# Exploring mutations in a minibinder against dihydroorotate dehydrogenase

The target is dihydroorotate dehydrogenase (quinone).

Target sequence: MEKVKDFYTGYEGEPEIIFYFENFDGQKVQLKAWIGYFDSIMAAIQPTKNGWSGLSYYYHTDTGWFEETPWRIPDLGDALNNLQSVNKTELDQETLTVYQSIFELLHQVQLIDGEVWVEYY

Starting binder sequence: NPDERLRAKIFYRSLVIYANRLEEMGDPEKARIVRADAEAVAEAYDAGDFERIAELRQRYIRRR

Computed backbone of the complex, before any changes:
């Protein structure tokens, strides 16, 4: 059985974003989220003088998973640094739970030098 | 296309946020340029010119 964290059920018909990796046993480990949670997370990240970095760069430039899905996150460290800059006071409790789950997934995969893929539907 | 319209509105808001941040950081000249781009996005949106919006977006993609 695949391991799935599901933050999408109840939002059928709305866009979905999925983060996944394959574990050592070849099983797919997925986090599925309604796009509205991700929109809120991205909105809580401020740009630098050079614009946005990490996942928010792709989000605000309509690149990455918007151009091709599934899309491999090219730099988990950059993605995690960007996510760490989220202003958590701007997130409601449901969105904060989703944010923490995304962060944990990326971090655990970074620790094993793995790859995380993004799907957008 | 509804997704195209939504993404254009998000891009407009992204540019406004970026311009505000640039002013806050003491770079009002770059902020003025980014605000002009935001205004151009709004004008193109009203005209239904989504190719123009895509052109404006290219200015913010680092690897061209």

Every structure and binding outcome here is a computed prediction, with no experiment behind it.

## Round 1: leucine 6 to tyrosine

Is leucine 6 to tyrosine an improvement over the starting design? Yes, it is predicted to bind better. Leu6, on the binder's first helix, has no lasting contact with the target. Tyrosine reaches farther and carries a hydroxyl, and its new hydrogen bond to the target's Asp39 probably explains the gain. This variant becomes the current lead.

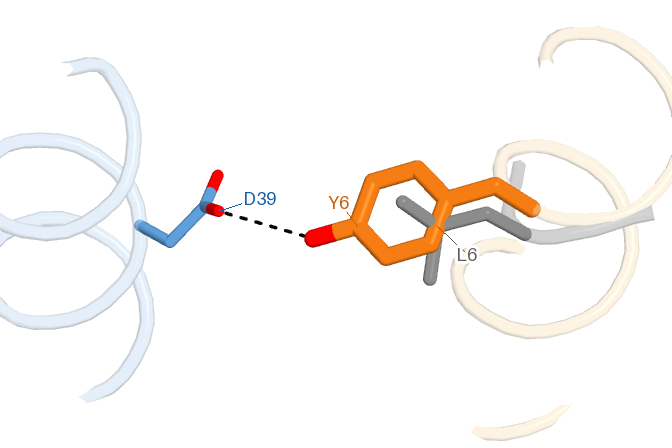
Leucine 6 to tyrosine beside the target's Asp39, with the old side chain in gray, the new one in orange and the target in blue. Throughout, dashed lines are the polar contacts of just the one model drawn; the text goes by what most predictions agree on, which may be fewer bonds.

## Round 2: arginine 21 to alanine

Does the arginine 21 to alanine variant outperform the current lead? No, they are predicted to perform alike, and the lead stays. Both residues rest against the target's Pro47 from the first helix, suggesting that arginine's length and charge add little here.

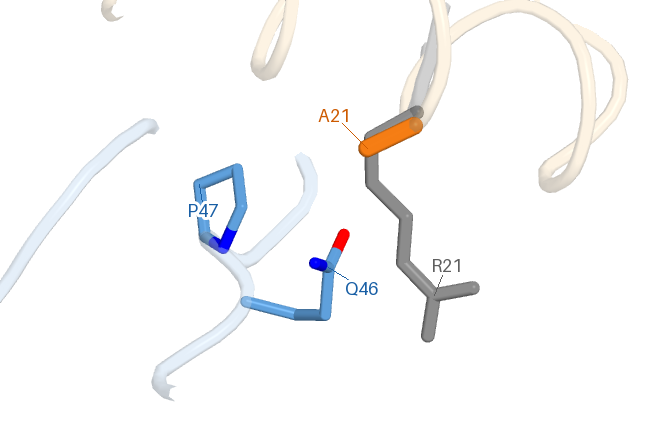
Arginine 21 to alanine, with the target's Gln46 and Pro47.

## Round 3: tyrosine 18 to arginine, methionine 25 to valine

Do these first-helix mutations make a better binder? No, a far worse one is predicted. In the lead, Tyr18 lies against the target's Pro47 and the loop stretch from Lys49 to Trp52, while Met25 covers the target's Thr48 and Lys49. The variant cannot be placed reliably on the target. Both mutations alter the grip on one loop, and this round alone cannot divide the blame.

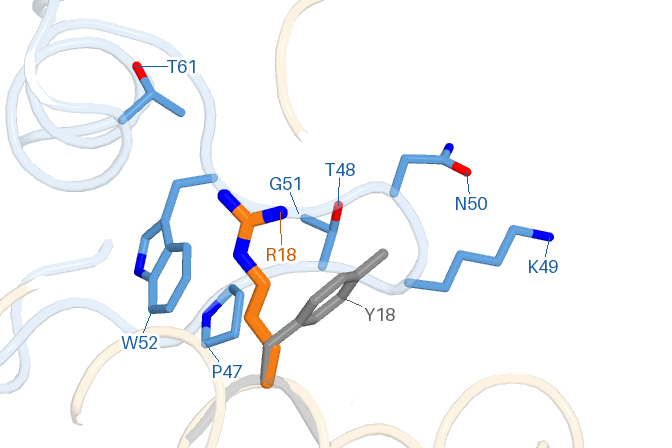
Tyrosine 18 to arginine, overlaid on the lead's pose, with the target's Pro47 through Trp52 and Thr61.

## Round 4: tyrosine 18 to arginine

How does tyrosine 18 to arginine alone affect the bound state? The modelled complex is greatly destabilised, with no dependable pose even though the binder keeps Met25. Besides packing its ring against the loop, Tyr18 hydrogen bonds to the backbone of the target's Lys49 and Gly51. Arginine can donate hydrogen bonds too, but its flexible, charged chain probably cannot reproduce that fit.

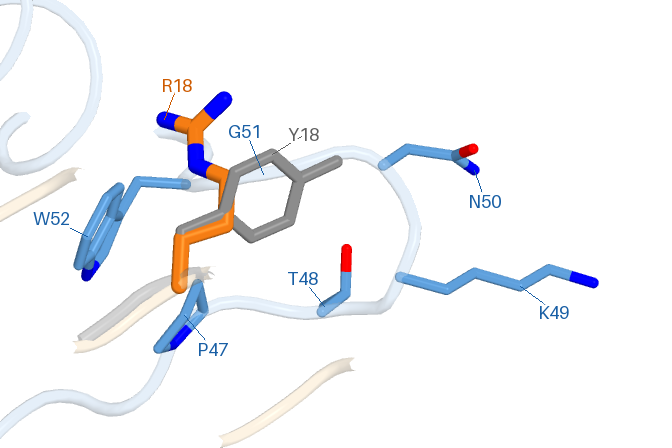
Tyrosine 18 to arginine, overlaid on the lead's pose, with the target's Pro47 through Trp52.

## Round 5: serine 14 to tyrosine, tyrosine 18 to arginine

Does this pair weaken or strengthen the association? It weakens the predicted association, and the binder sits differently. On the first helix, Ser14 originally nestles against the target's Trp52 and hydrogen bonds to its His60. Tyr14 instead meets the target's Asp39 and Ala43 and hydrogen bonds to its Tyr59, while Arg18 only grazes His60. These contacts apparently fail to replace Tyr18's hold on the loop.

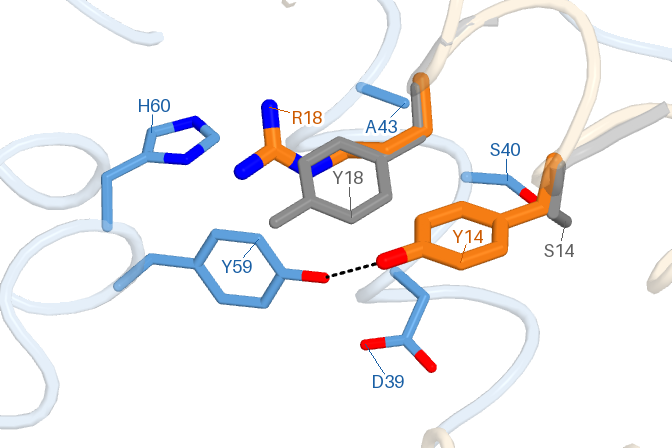
Serine 14 to tyrosine and tyrosine 18 to arginine, with the old binder overlaid on the new pose near the target's Asp39, Ser40, Ala43, Tyr59 and His60.

## Round 6: tyrosine 60 to glutamine

Does tyrosine 60 to glutamine hurt or help? It hurts predicted binding. Tyr60, on the third helix, just brushes the target's Tyr57 and Thr61, and glutamine makes no stable contact. Although the binder's Tyr6 and Arg64 gain contacts, its Tyr18 loses the hydrogen bond to the target's Gly51, and its Met25 and Arg57 lose some packing. The ring may help seat the rest of the interface.

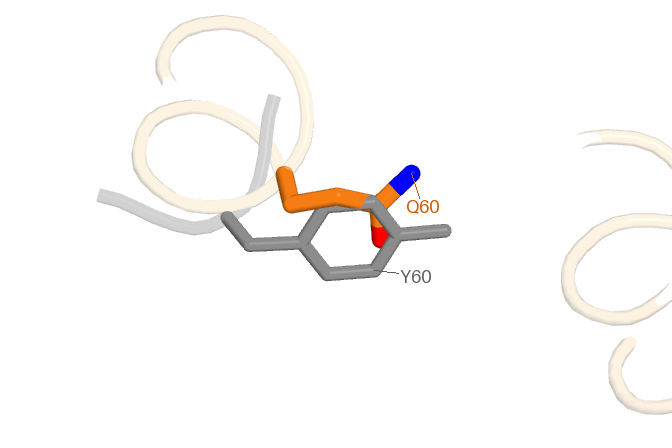
Tyrosine 60 to glutamine, with the old binder overlaid on the new pose and no target residue close enough to draw.

## Round 7: lysine 30 to tryptophan, isoleucine 61 to threonine

Is this variant an improvement over the current lead? No, it is a predicted step backward. Lys30, on the second helix, skims the target's Lys49, whereas tryptophan finds no regular partner. In the binder's tail, replacing Ile61 moves that position's contact from the target's Thr63 to its Thr61, which the binder's Arg57 stops touching. Poorer hydrophobic packing may contribute, but neither mutation is tested alone.

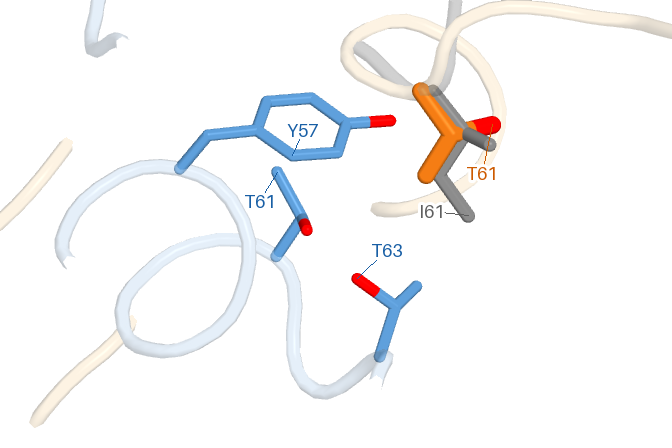
Isoleucine 61 to threonine, with the target's Tyr57, Thr61 and Thr63.

## Round 8: serine 14 to glutamine, arginine 57 to lysine

Does this double mutant outperform the current lead? No, it is predicted to underperform badly, and no credible binding arrangement emerges. Glutamine may be too large for Ser14's place against the target's Trp52 and His60. On the third helix, lysine keeps Arg57's charge but offers a different shape to the target's Thr61 and Asp62. Either mutation could be responsible.

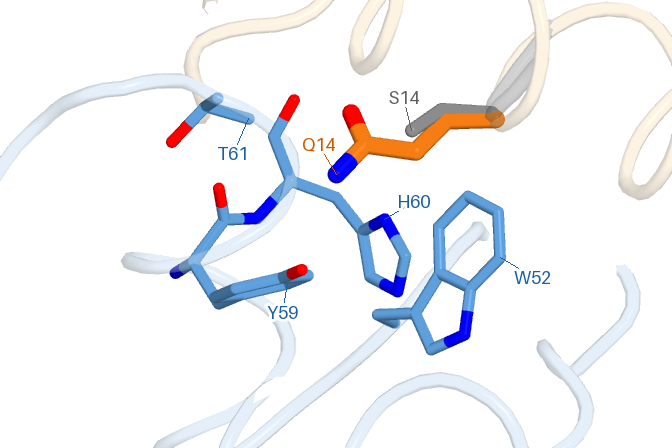
Serine 14 to glutamine, overlaid on the lead's pose, with the target's Trp52, Tyr59, His60 and Thr61.

## Round 9: leucine 22 to isoleucine

Does leucine 22 to isoleucine make a better binder? No, the prediction is far worse, and the binder's placement becomes uncertain. Leu22, on the first helix, leans on the target's Lys49. Isoleucine branches closer to the backbone, which could disturb the helix or its packing, though that contact hardly explains so large a loss.

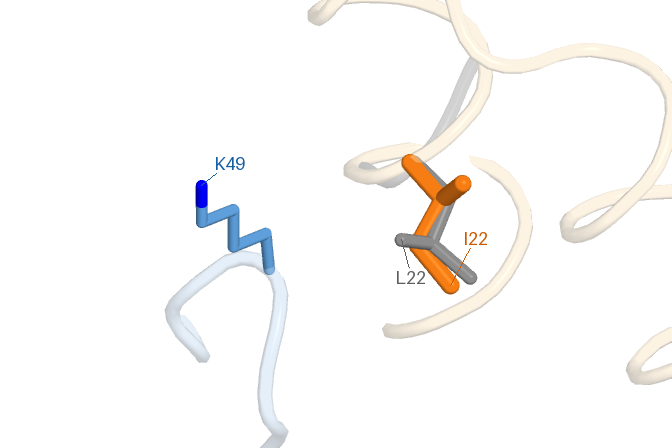
Leucine 22 to isoleucine, overlaid on the lead's pose, with the target's Lys49.

## Round 10: arginine 57 to tyrosine

What does arginine 57 to tyrosine do to the bound state? It destabilises the modelled complex and shifts the pose. Arg57 lies against the target's Thr61 and Asp62, but the tyrosine hydrogen bonds to the target's His60, which the binder's Ser14 lets go. The binder's Arg7 also leaves the target's Phe66. New contacts, including a hydrogen bond from the binder's Arg13 to the target's Ser40, seem insufficient compensation.

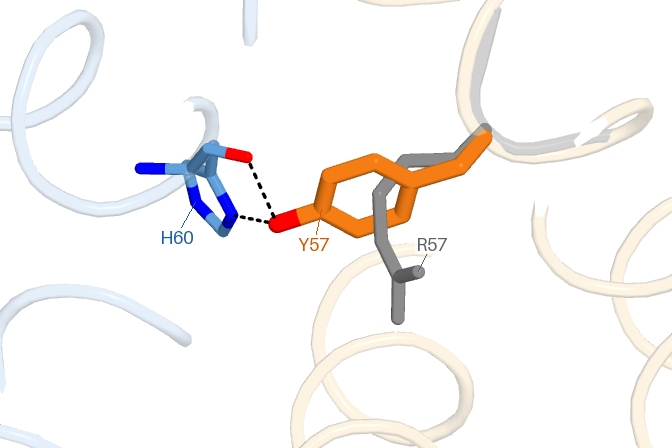
Arginine 57 to tyrosine, with the old binder overlaid on the new pose beside the target's His60.

## Round 11: aspartate 3 to arginine, alanine 19 to glycine

Do these first-helix mutations weaken or strengthen the association? They are predicted to strengthen it, and both join the current lead. Asp3 has no consistent partner, whereas Arg3 reaches the target's Pro15. Position 19 stays off the interface either way. The binder's Tyr6 also settles against the target's Asp39, while its Ile17 leaves the target's Trp52. Arginine's reach is a plausible explanation, but the credit belongs to the pair.

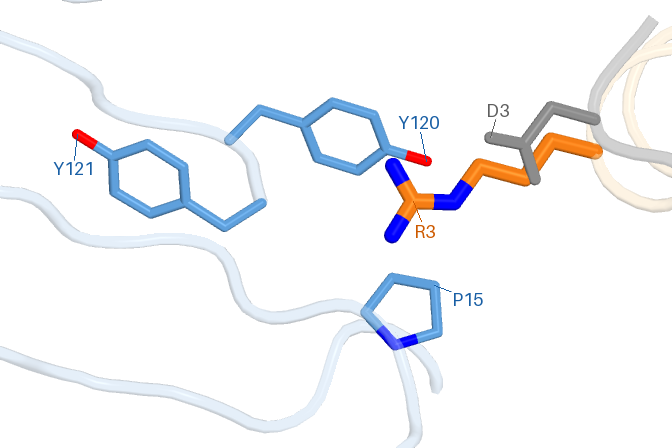
Aspartate 3 to arginine, with the target's Pro15, Tyr120 and Tyr121.

## Round 12: aspartate 27 to phenylalanine

Does aspartate 27 to phenylalanine hurt or help binding? Neither, by prediction, so the lead is unchanged. Asp27 sits in a binder loop without engaging the target. Phenylalanine lies against the target's Lys49, and the binder's Ile17 regains the target's Trp52. Extra contact does not automatically make a better design.

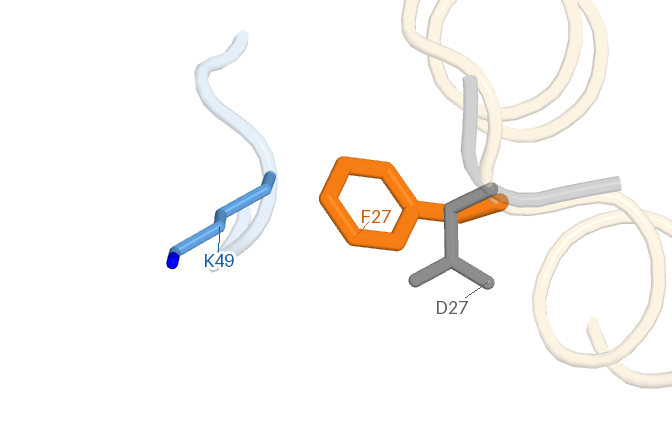
Aspartate 27 to phenylalanine, with the target's Lys49.

## Round 13: serine 14 to tyrosine

Is serine 14 to tyrosine alone an improvement over the current lead? No, it is a large step backward in predicted binding. The ring touches the target's Pro47, Trp52 and His60, but serine's hydrogen bond to His60 is gone. The binder's Arg7, Tyr18 and Leu22 lose packing against the target's Asp62, Trp52 and Lys49, respectively. The added bulk probably crowds a site suited to a small polar residue.

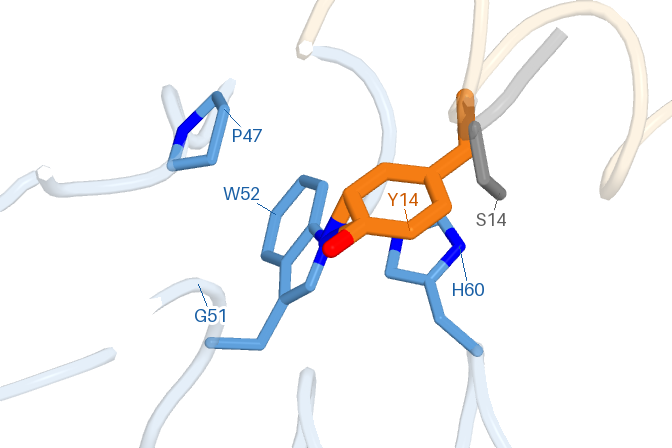
Serine 14 to tyrosine, with the target's Pro47, Gly51, Trp52 and His60.

## Round 14: lysine 30 to phenylalanine

Does the lysine 30 to phenylalanine variant outperform the current lead? No, their computed binding is similar, and the mutation is left behind. In this lead, Lys30 hydrogen bonds to the backbone of the target's Lys49. Phenylalanine holds no contact, so that bond appears dispensable.

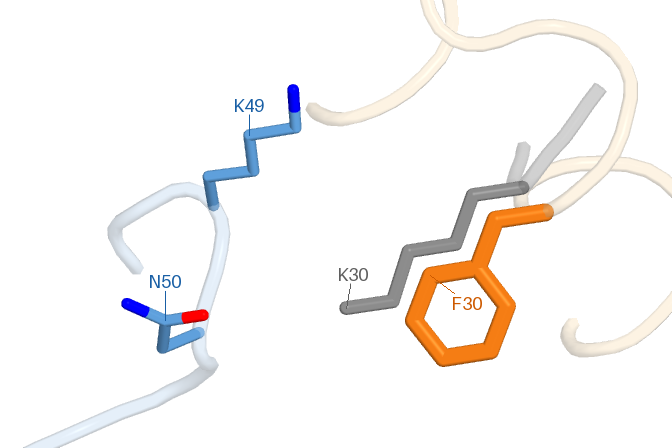
Lysine 30 to phenylalanine, with the target's Lys49 and Asn50.

## Round 15: arginine 57 to serine, arginine 62 to tyrosine

Does replacing these arginines make a better binder? No, a much worse one is expected. Arg57 forms a salt bridge with the target's Asp62 in this lead, and the short serine loses touch altogether. In the binder's tail, Tyr62 keeps Arg62's packing and backbone hydrogen bond with the target's Tyr57, but drops the hydrogen bond to the backbone of its Trp52. Both losses may matter.

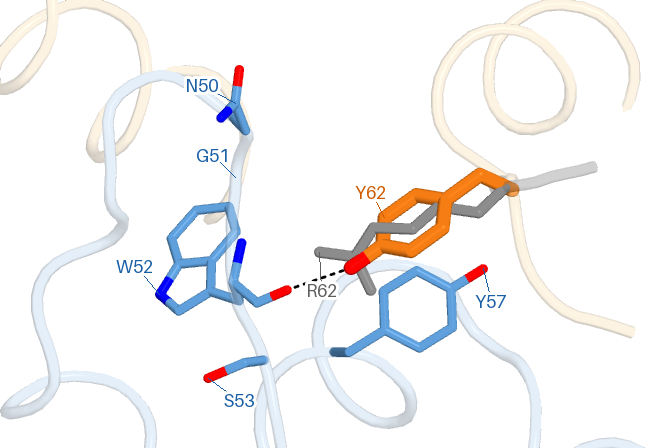
Arginine 62 to tyrosine, with the target's Asn50 through Ser53 and Tyr57.

## Round 16: tyrosine 18 to arginine

How does tyrosine 18 to arginine affect the bound state now that the binder carries Arg3 and Gly19? The modelled complex is again severely destabilised, with no trustworthy pose. The gains of round 11 apparently cannot cover for Tyr18's ring packing and its hydrogen bonds to the target's Lys49 and Gly51.

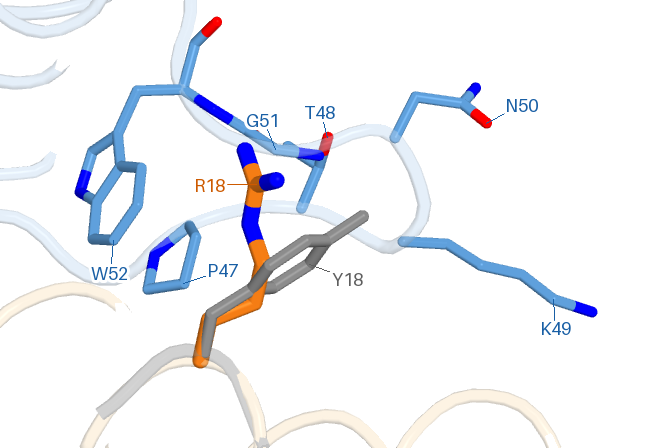
Tyrosine 18 to arginine, overlaid on the current lead's pose, with the target's Pro47 through Trp52.

## Round 17: arginine 7 to aspartate, isoleucine 17 to valine

Does this first-helix pair weaken or strengthen the association? It sharply weakens the predicted association. Arg7 forms a salt bridge with the target's Asp62, lies against its Phe66 and hydrogen bonds to the backbone of its Tyr59. Aspartate instead puts a negative charge beside Asp62, and the binder's Arg3 loses the target's Pro15. Val17 touches the target's Pro47 and Trp52, so charge reversal is the likelier cause, although it is not isolated.

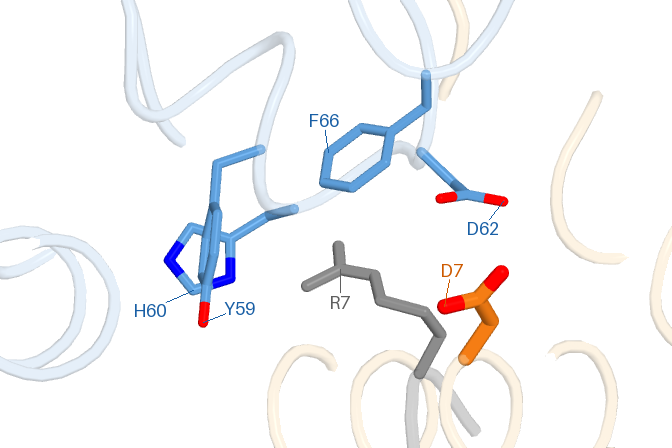
Arginine 7 to aspartate, with the target's Tyr59, His60, Asp62 and Phe66.

## Round 18: arginine 63 to proline

Does arginine 63 to proline hurt or help? It helps predicted binding, and the variant becomes the current lead. Neither residue at this tail position holds on to the target. However, neighbouring Arg64 gains a salt bridge with the target's Glu67, and the binder's Ile17 returns to the target's Trp52. Proline restricts backbone motion, so it may steer the tail into a useful position.

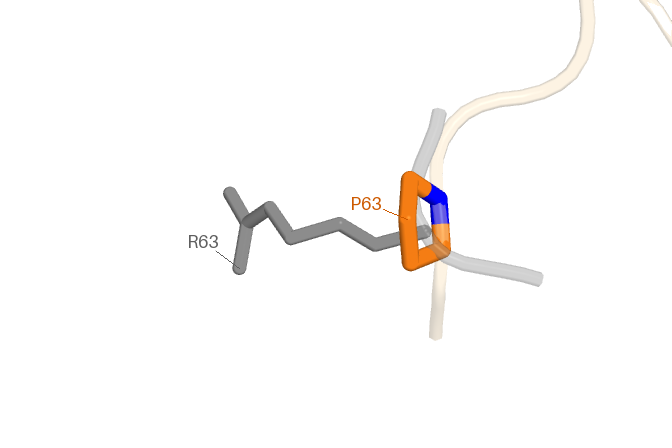
Arginine 63 to proline, with no target residue near enough to show.

## Round 19: arginine 7 to histidine, tyrosine 60 to glutamate

Is this variant an improvement over the current lead? No, predicted binding falls a long way. His7 hydrogen bonds to the target's Asp62 and Tyr120, but the mostly neutral side chain lacks arginine's salt bridge. Glu60 gives up Tyr60's light contacts. The binder's Tyr18 and Arg62 lose hydrogen bonds to the target's Gly51 and Trp52, and its Ile61 leaves the target's Thr63. The Gly51 loss echoes round 6, so both mutations may contribute.

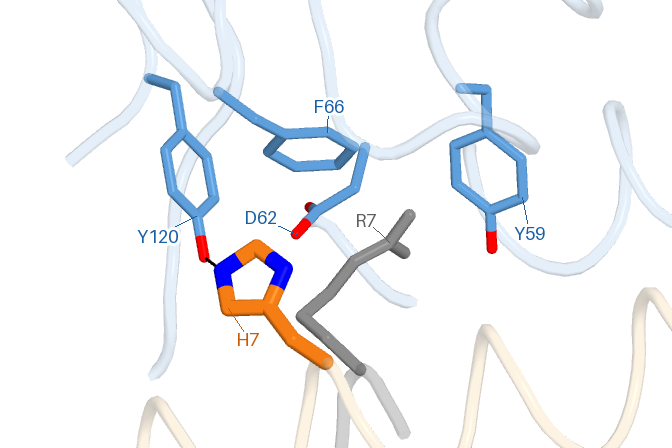
Arginine 7 to histidine, with the target's Tyr59, Asp62, Phe66 and Tyr120.

## The final design and what the target wants

The best design overall is the lead from round 18: NPRERYRAKIFYRSLVIYGNRLEEMGDPEKARIVRADAEAVAEAYDAGDFERIAELRQRYIRPR

It carries aspartate 3 to arginine, leucine 6 to tyrosine, alanine 19 to glycine and arginine 63 to proline. Its interface is modelled with confidence, and it is predicted to bind far better than the start.

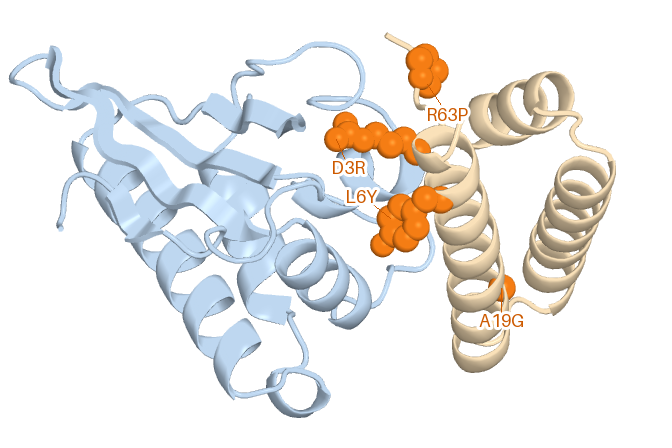
The final complex, with the target in pale blue, the binder in pale orange and the side chains that differ from the start as orange spheres.

The predictions favor a first helix that fits closely against the target's loop from Pro47 to Trp52. On the binder, that means tyrosine at 18 for ring packing and hydrogen bonds, a small polar serine at 14 facing the target's His60, and leucine at 22 against its Lys49.

They also favor binder arginines at 7 and 57 around the target's acidic Asp62, though the evidence for position 7 comes from paired mutations. At the edges, the preferred binder has Tyr6 reaching the target's Asp39, Arg3 together with Gly19, and Pro63 beside an Arg64 that meets the target's Glu67. The binder's Tyr60 is worth keeping, as perhaps are its Ile61 and Arg62, while its positions 21, 27 and 30 each tolerate a substitution.

The predictions argue against arginine at binder position 18, bulk at 14, isoleucine at 22 and negative charge facing the target's Asp62, and against adding contacts at the expense of these central ones.